# Design review: a minibinder for a Halobaculum SprT-like protein

A valine on the face of a helix, just beyond a row of arginines, marks this site on the SprT-like domain-containing protein from Halobaculum. The binder is a helical miniprotein of 82 residues.

Target sequence: MLAYSRRYARVAVVEFGFDANLDRNVEWRVSRRAKRRAAAVRHPTVPGAEVGVPLDWTAARREHGSALSRSRFDDLDACEVVCSRRAVDAYDEAEWRRTIRHELIHLEQFQRFGTTGHGAWFRERAEAVDADHRCPAFHRGRYLLRCRDCGDVLFDRCRECETTRLAELPPSEQARRVESTACCGAYYELEDTRSG

Starting binder: MTPQEFFKIFKELLEAYEIAGERGIREDFVKALSDIQRAYAQIEEAIATQDLTPKERRFLELMLEGFRMVMREIRAILKRMQ

Predicted complex (target, then binder):
């Protein structure tokens, strides 16, 4: 899993021309606890960093290196690519490759700018490298509760329960029982991954 | 040899390196290193002698950078196996 992901990342850097150095303080790790995110780039906070504004790493280390005493990272420019075991097991090869390209955009952002984000810079890059803006659902539960507006999976359940029955109700009925989704202010839609 | 043909070789040699790592056999790493060194030299020759667009040149240069990193890793592995 990690060996494949690391190899594909090297191929993708060449294929898509990422401005990222996979050997500069980059660690790869598997997470068994990640339920919503297929992968992530974890990194220290660099105060004042903005996507699109090249960071002077020498100056940043000089000004902010002492702040690492509260960080799990030993270096200001260190980062970690975390891969969800659940997502790797659930995705096909093309989906996993697109996921790796998504994270390579974040690695490029961090190494160039000292921070990451999903704004306009990210979206333009994602189109250019054929990466997903949002990863497909990966879950152990049969039933997915999705936001009706954006389609994000917010919860999953292995069996029918009060929560899954609530998500089957029309939005007007849901409004009487639950607050709208935090992401879009919509209500829930239930997907049964074993139907059809 | 075209830049796309070199890219196919690049992918194949990275796969060979991964297989060598799975098996953990010194001879596989030695062979992978030798094959990568040969491909590296061929790409350098192509850059020096072919009429390449700036995009094609950059593509080949990225492969060289990738190979340099893998060769460094293989050399470190072989040193530890001594």
């Amino acid at each position: 899993m990690l060996a494949y992901s690391r190899r594909y990342a090297r191929v993708a850097v060449v294929e898509f021309g990422f401005d990222a150095n996979l050997d500069r303080n980059v660690e790869w790790r598997v997470s068994r606890r990640a339920k919503r995110r297929a992968a992530a780039v974890r990194h220290p906070t660099v105060p004042g960093a903005e996507v699109g504004v090249p960071l002077d790493w020498t100056a940043a280390r000089r000004e902010h290196g002492s702040a690492l005493s509260r960080s799990r990272f030993d270096d200001l420019d260190a980062c970690e690519v975390v891969c969800s075991r659940r997502a790797v097991d659930a995705y096909d090869e093309a989906e996993w490759r697109r996921t790796i390209r998504h994270e390579l955009i974040h690695l490029e952002q961090f190494q160039r700018f000292g921070t990451t984000g999903h704004g306009a810079w990210f979206r333009e890059r994602a189109e250019a490298v054929d990466a997903d803006h949002r990863c497909p659902a990966f879950h152990r539960g049969r039933y997915l509760l999705r936001c009706r507006d954006c389609g994000d999976v917010l919860f999953d359940r292995c069996r029918e329960c009060e929560t899954t029955r609530l998500a089957e109700l029309p939005p007007s009925e849901q409004a009487r029982r639950v607050e709208s989704t935090a992401c879009c202010g919509a209500y829930y839609e239930l997907e049964d991954t074993r139907s059809g | 040899m075209t830049p796309q043909e070199f890219f196919k070789i690049f992918k194949e040699l990275l796969e060979a390196y991964e297989i060598a790592g799975e098996r953990g056999i010194r001879e596989d790493f030695v062979k992978a290193l030798s094959d990568i060194q040969r491909a590296y030299a061929q790409i350098e020759e192509a850059i020096a002698t072919q009429d390449l667009t700036p995009k094609e040149r950059r593509f080949l240069e990225l492969m060289l950078e990738g190979f340099r990193m893998v060769m460094r890793e293989i050399r470190a592995i072989l040193k530890r196996m001594q």

All structures and binding effects described here are computed predictions, and none has been measured.

That valine, target V14, is surrounded by binder F7 and F10 from helix 1 and F59, L62 and M63 from helix 3. Nearby, binder E18 pairs with target R7, and binder E73 with target R6 and R10. Mutations are always in the binder, and each mutant is compared with the parent sequence, the best design up to that point.

## Mutant 1

F to W at position 7 comes with V to E at position 70. Binder F7 rests against target V11, V14 and E15, while V70 grazes target R10. Together they are predicted to impair binding severely. No reliable complex emerges, so the bulkier ring and the new charge both remain suspects.

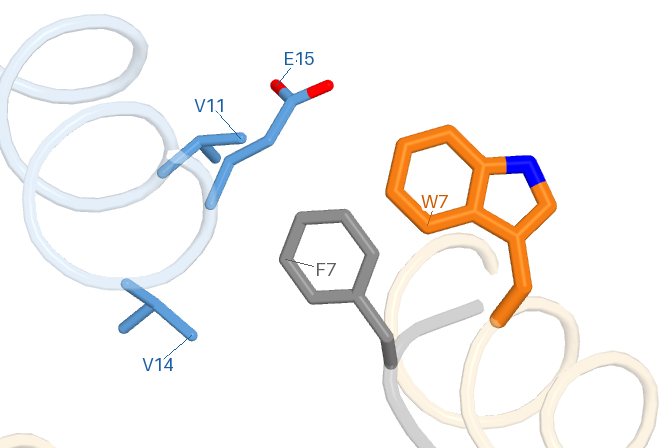
F to W at position 7, overlaid on the parent pose, with the old side chain gray, the new one orange and target V11, V14 and E15 blue. These views use one predicted model apiece and draw its polar contacts as dashes; the description keeps to bonds found in a majority of the models.

## Mutant 2

E to L at position 15 replaces a helix 1 glutamate that lies against target R7 without forming a salt bridge. The predicted verdict is beneficial, and L15 enters the parent sequence. Leucine touches the same arginine, and may be a better partner for the nonpolar stem of its side chain.

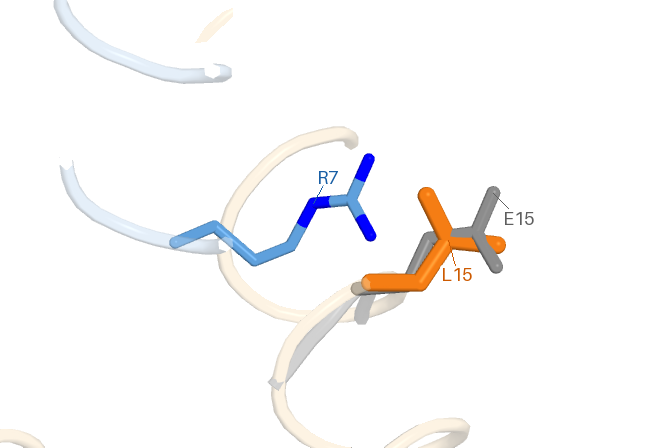
E to L at position 15, beside target R7.

## Mutant 3

F to Y at position 7 alters the ring against target V11, V14 and E15, and R to G at position 72 removes the salt-bridge partner of target D23. The predicted effect is much weaker binding. The binder cannot be placed reliably. A buried hydroxyl, a lost charge pair or a helix loosened by glycine could each contribute.

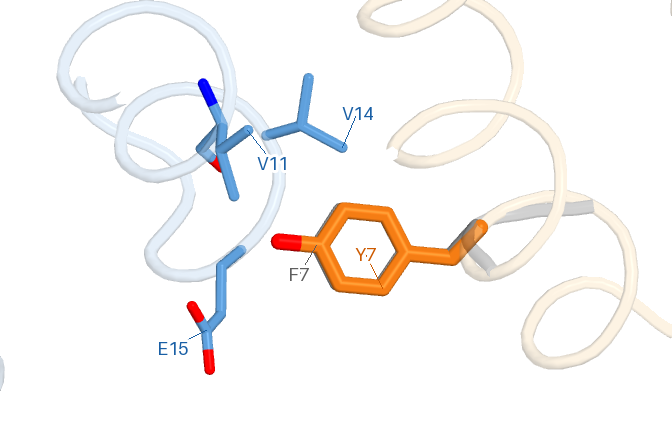
F to Y at position 7, overlaid on the parent pose near target V11, V14 and E15.

## Mutant 4

E to W at position 18 accompanies M to N at position 69. Binder E18 touches target A3 and pairs with R7, while binder M69 meets target loop residues L22 and D23. The combination is expected to weaken binding greatly. W18 keeps its neighbors but has no salt bridge, and N69 hydrogen-bonds to D23 but leaves L22. Binder L15 and R72 also lose their partners, suggesting that the new hydrogen bond cannot repay the wider disruption.

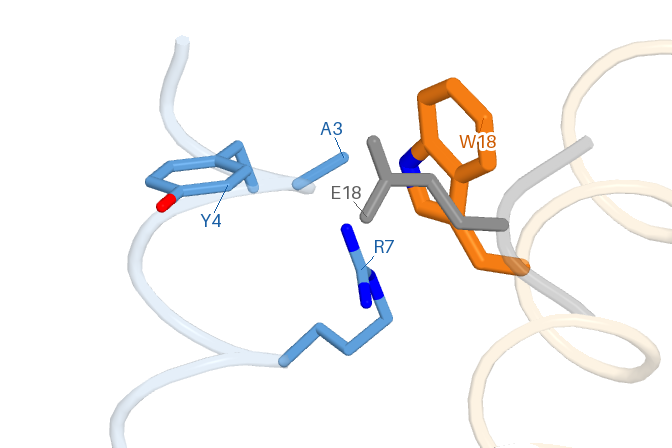
E to W at position 18, with target A3, Y4 and R7.

## Mutant 5

E to M at position 18 and M to Y at position 69 again change the residues facing target A3 and R7 and the target loop. The computed verdict is strongly detrimental. M18 keeps the packing without the charge pair, and Y69 touches target R10 and D23. Binder V70, R72 and E73 lose target R10, D23 and R6 respectively, perhaps because tyrosine crowds them.

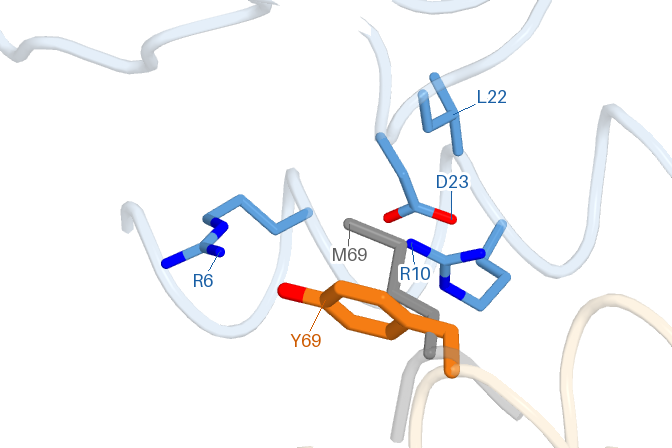
M to Y at position 69, with target R6, R10, L22 and D23.

## Mutant 6

E to M at position 73 replaces the helix 3 carboxylate that bridges target R6 and R10. Binding is expected to become far weaker. M73 only brushes R10, while binder V70 loses R10 and binder R72 loses target D23. As a single mutation, this is good evidence that the two arginines favor a negative partner here.

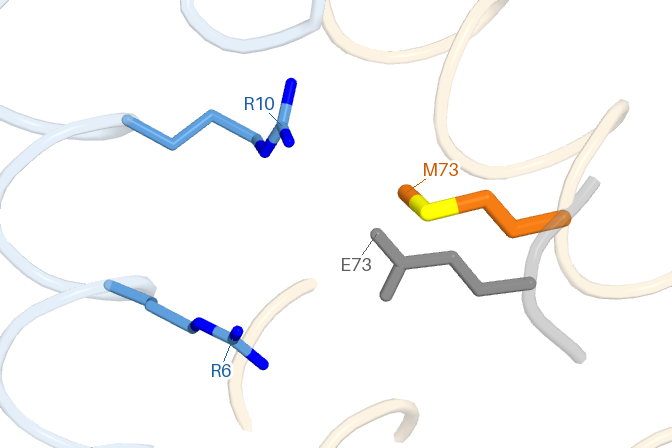
E to M at position 73, facing target R6 and R10.

## Mutant 7

L to E at position 15 restores the starting residue beside target R7, and G to E at position 66 adds a side chain where helix 3 has no lasting target contact. As modelled, this damages binding badly. No dependable bound structure results. Mutant 2 suggests that the reversion costs something, but the share due to E66 is unclear.

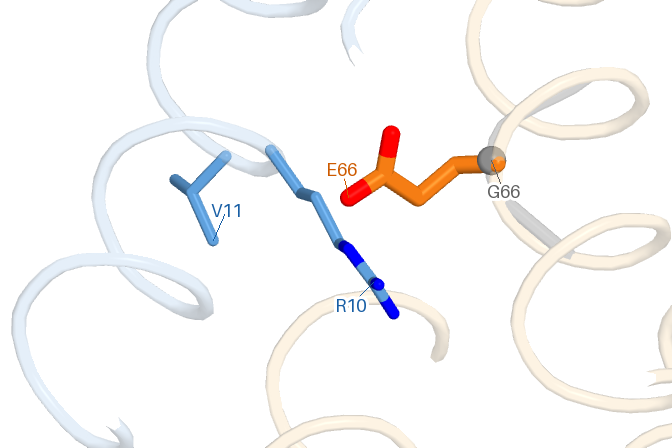
G to E at position 66, overlaid on the parent pose near target R10 and V11.

## Mutant 8

E to R at position 18 reverses the charge next to target A3 and R7, and F to M at position 59 replaces a ring touching target V14. The modelled verdict is highly detrimental. The binder's placement is uncertain, though repulsion from R7 and thinner cover over V14 are both plausible causes.

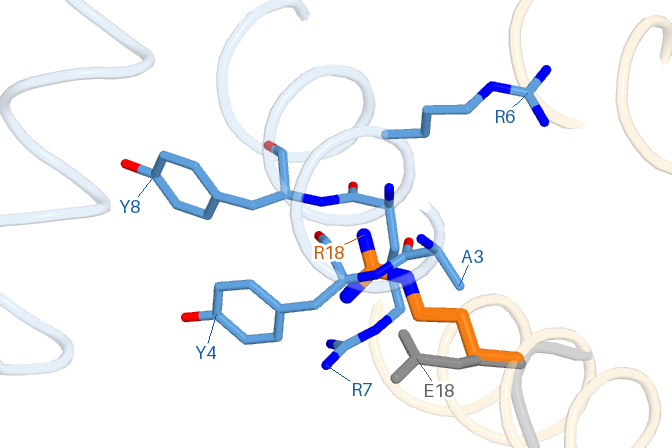
E to R at position 18, overlaid on the parent pose near target A3, Y4, R6, R7 and Y8.

## Mutant 9

L to R at position 15 changes a contact with target R7, and E to D at position 73 shortens the acid paired with target R6 and R10. The expected result is much weaker binding, with no settled complex to inspect. Binder R15 may repel R7, or aspartate may fall short of its partners.

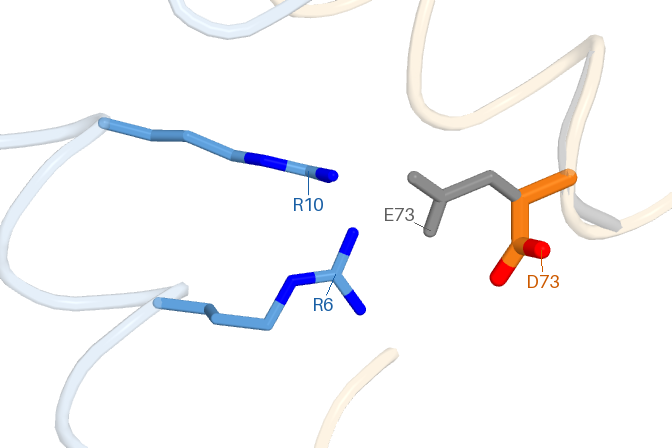
E to D at position 73, overlaid on the parent pose near target R6 and R10.

## Mutant 10

K to F at position 11 joins M to N at position 69. The lysine leans on target V11, and the methionine on target L22 and D23. Predicted binding suffers greatly. There are no trustworthy contacts to explain why. N69 also appears in mutant 4, but neither case isolates it.

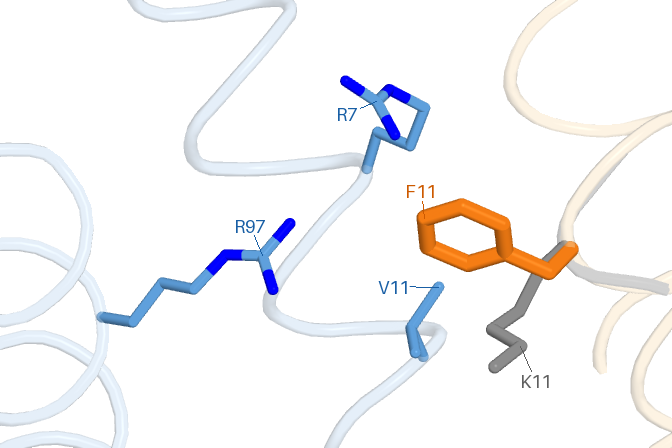
K to F at position 11, overlaid on the parent pose near target R7, V11 and R97.

## Mutant 11

F to D at position 7 swaps the ring on target V11, V14 and E15 for a short acid. The prediction is sharply detrimental, and no convincing binding mode is found. Aspartate presumably leaves the valines uncovered while bringing negative charge toward target E15.

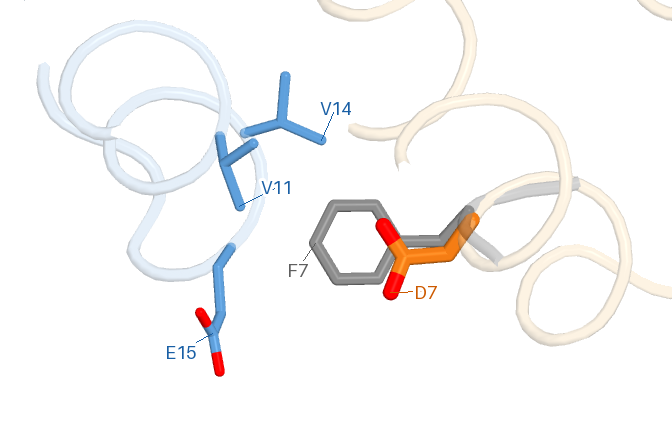
F to D at position 7, overlaid on the parent pose near target V11, V14 and E15.

## Mutant 12

F to H at position 7 changes the ring at the target valines, and G to Q at position 66 fills a spot without a steady target contact. The predicted effect is stronger binding, and both mutations are carried forward. H7 only skims target V11, V14 and E15, whereas Q66 lies along target R10 and hydrogen-bonds to it. Binder F10 also reaches R10, although binder R72 loses target D23. The contacts hint that glutamine supplies the gain, but it is not tested alone.

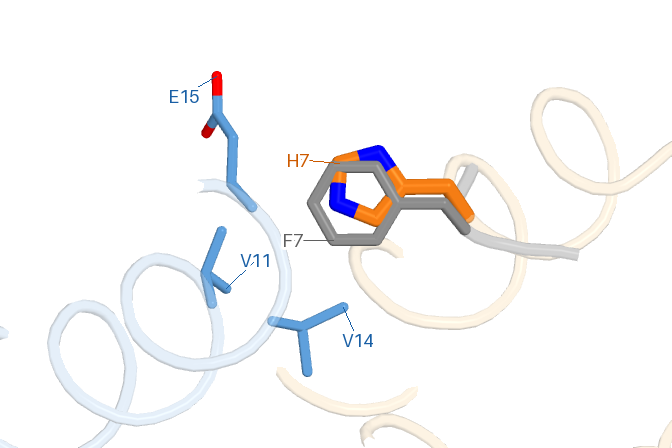
F to H at position 7, with target V11, V14 and E15.

## Mutant 13

I to T at position 77 alters a helix 3 residue with no persistent target contact. It is expected to make no real difference to binding, and the parent sequence keeps I77. Threonine also stays clear of the target, which may explain the tolerance.

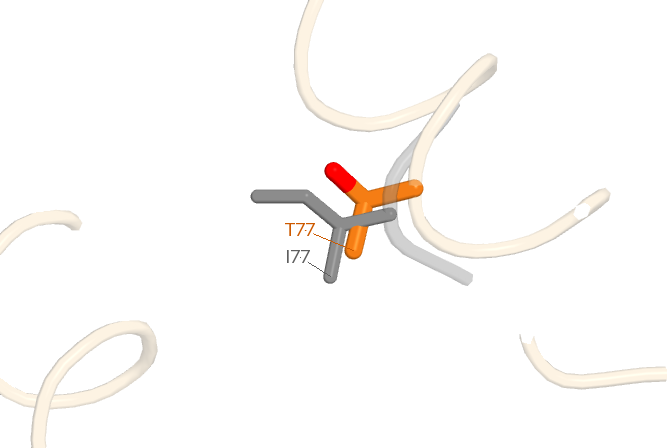
I to T at position 77, with no target residue near enough to draw.

## Mutant 14

L to Q at position 15 puts a polar amide where leucine meets target R7. The computed verdict is strongly detrimental. Q15 hardly reaches R7, and neighboring binder L14 loses target R10. Together with mutant 2, this suggests that nonpolar packing here helps seat helix 1.

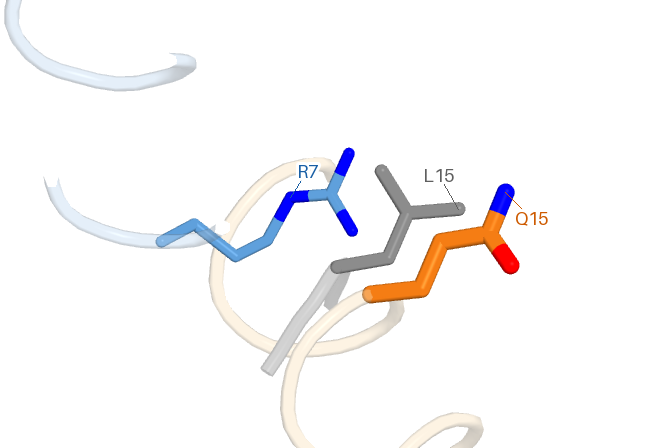
L to Q at position 15, beside target R7.

## Mutant 15

L to F at position 15 enlarges a residue on target R7, and L to A at position 62 trims one on target V14. Binding is predicted to become far weaker. F15 makes no lasting contact, and A62 scarcely meets V14. Binder L14 trades target R7 for V11, binder Y17 picks up R7, and binder E18 loses target A3. Either change in size could be behind this rearrangement.

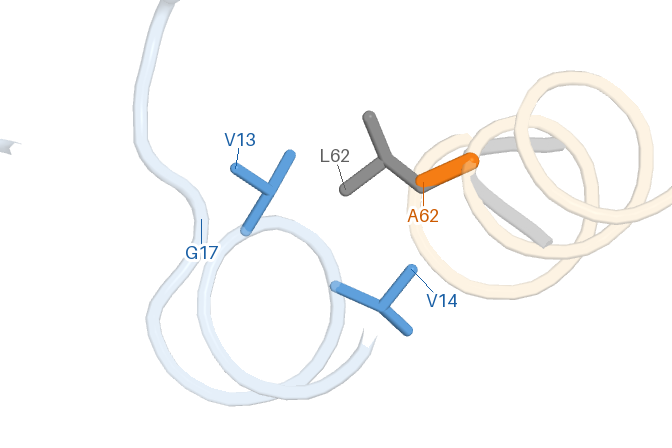
L to A at position 62, with target V13, V14 and G17.

## Mutant 16

F to L at position 10 shrinks a residue spanning target R10, V11 and V14, while E to Y at position 18 replaces the acid at target A3 and R7. The pair is expected to impair binding heavily. The complex is too uncertain to read, but reduced valine coverage and the missing charge are reasonable explanations.

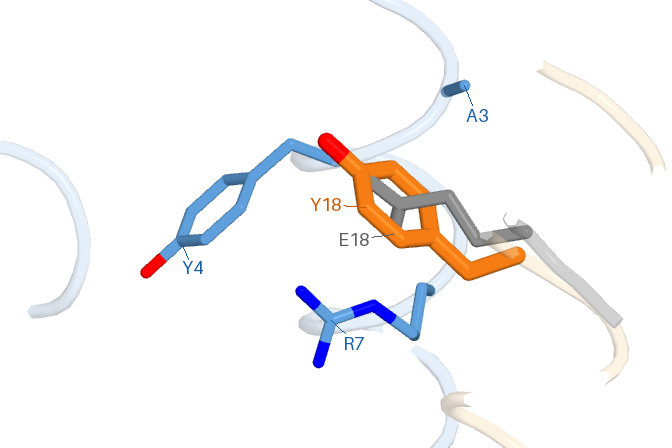
E to Y at position 18, overlaid on the parent pose near target A3, Y4 and R7.

## Mutant 17

H to N at position 7 replaces a ring in light contact with target V11, V14 and E15, and E to R at position 18 replaces the salt-bridge partner of target R7. The predicted verdict is severely detrimental, with no reliable placement. As in mutant 8, charge reversal is a plausible cause, though the accompanying mutation may also matter.

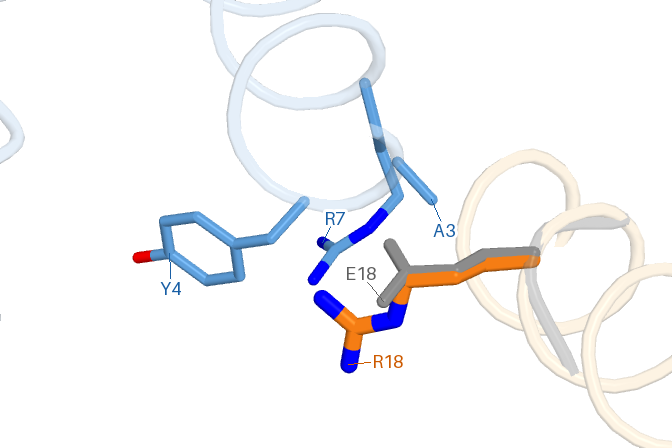
E to R at position 18, overlaid on the parent pose near target A3, Y4 and R7.

## Mutant 18

H to F at position 7 returns phenylalanine where histidine skims the target valines, and A to V at position 39 changes a helix 2 residue outside the interface. The computed effect is stronger binding, and both are kept. F7 again sits fully against target V11, V14 and E15, while V39 makes no steady target contact. Better nonpolar coverage is a natural explanation, although V39 could act through the binder's fold.

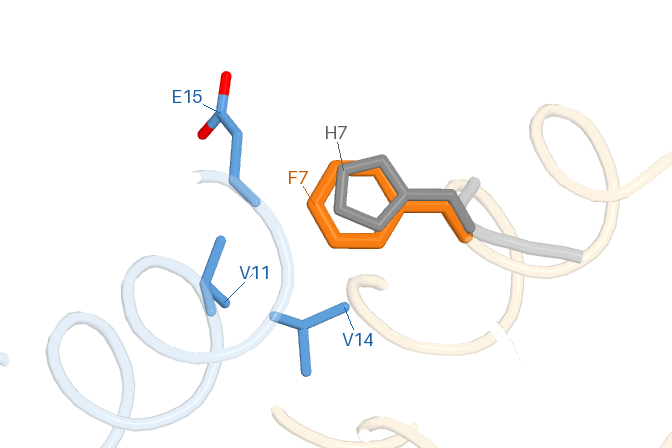
H to F at position 7, with target V11, V14 and E15.

## What this target wants from a binder

Mutant 18 is the best design overall and is predicted to bind far better than the start. Its net mutations are E to L at position 15, A to V at position 39 and G to Q at position 66.

Final binder: MTPQEFFKIFKELLLAYEIAGERGIREDFVKALSDIQRVYAQIEEAIATQDLTPKERRFLELMLEQFRMVMREIRAILKRMQ

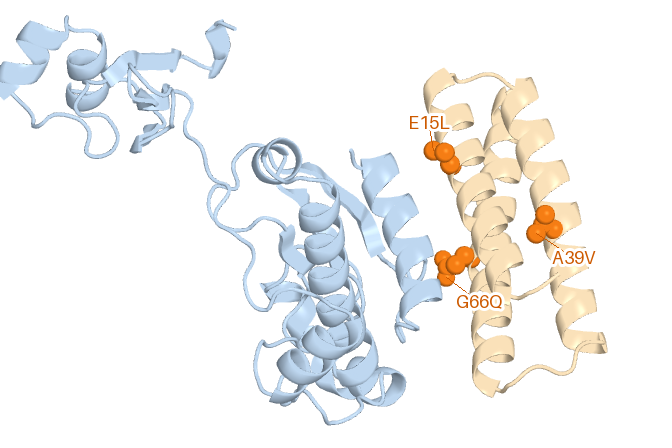
The final complex, with the target pale blue, the binder pale orange and side chains that differ from the start as orange spheres.

The predictions favor a nonpolar cover over target V14, formed by binder F7, F10, F59, L62 and M63, with F7, F10 and K11 also meeting target V11. At position 7, phenylalanine packs more fully than histidine, which is tolerated alongside Q66.

At the target's arginines, they favor both opposite charge and close packing. Binder E18 pairs with target R7 while binder L14 and L15 lie against it. Binder E73 bridges target R6 and R10, with binder Q66 hydrogen-bonding to R10 and V70 beside it. Binder M69 extends the interface to target D23.

The clearest predicted liabilities are aspartate at position 7, a polar replacement for leucine at position 15 and loss of the acid at position 73. Every replacement of E18 also fares poorly, as do tryptophan and tyrosine at position 7, though always alongside a second mutation. The favored design keeps the valines covered with nonpolar side chains and holds glutamates within reach of the arginines.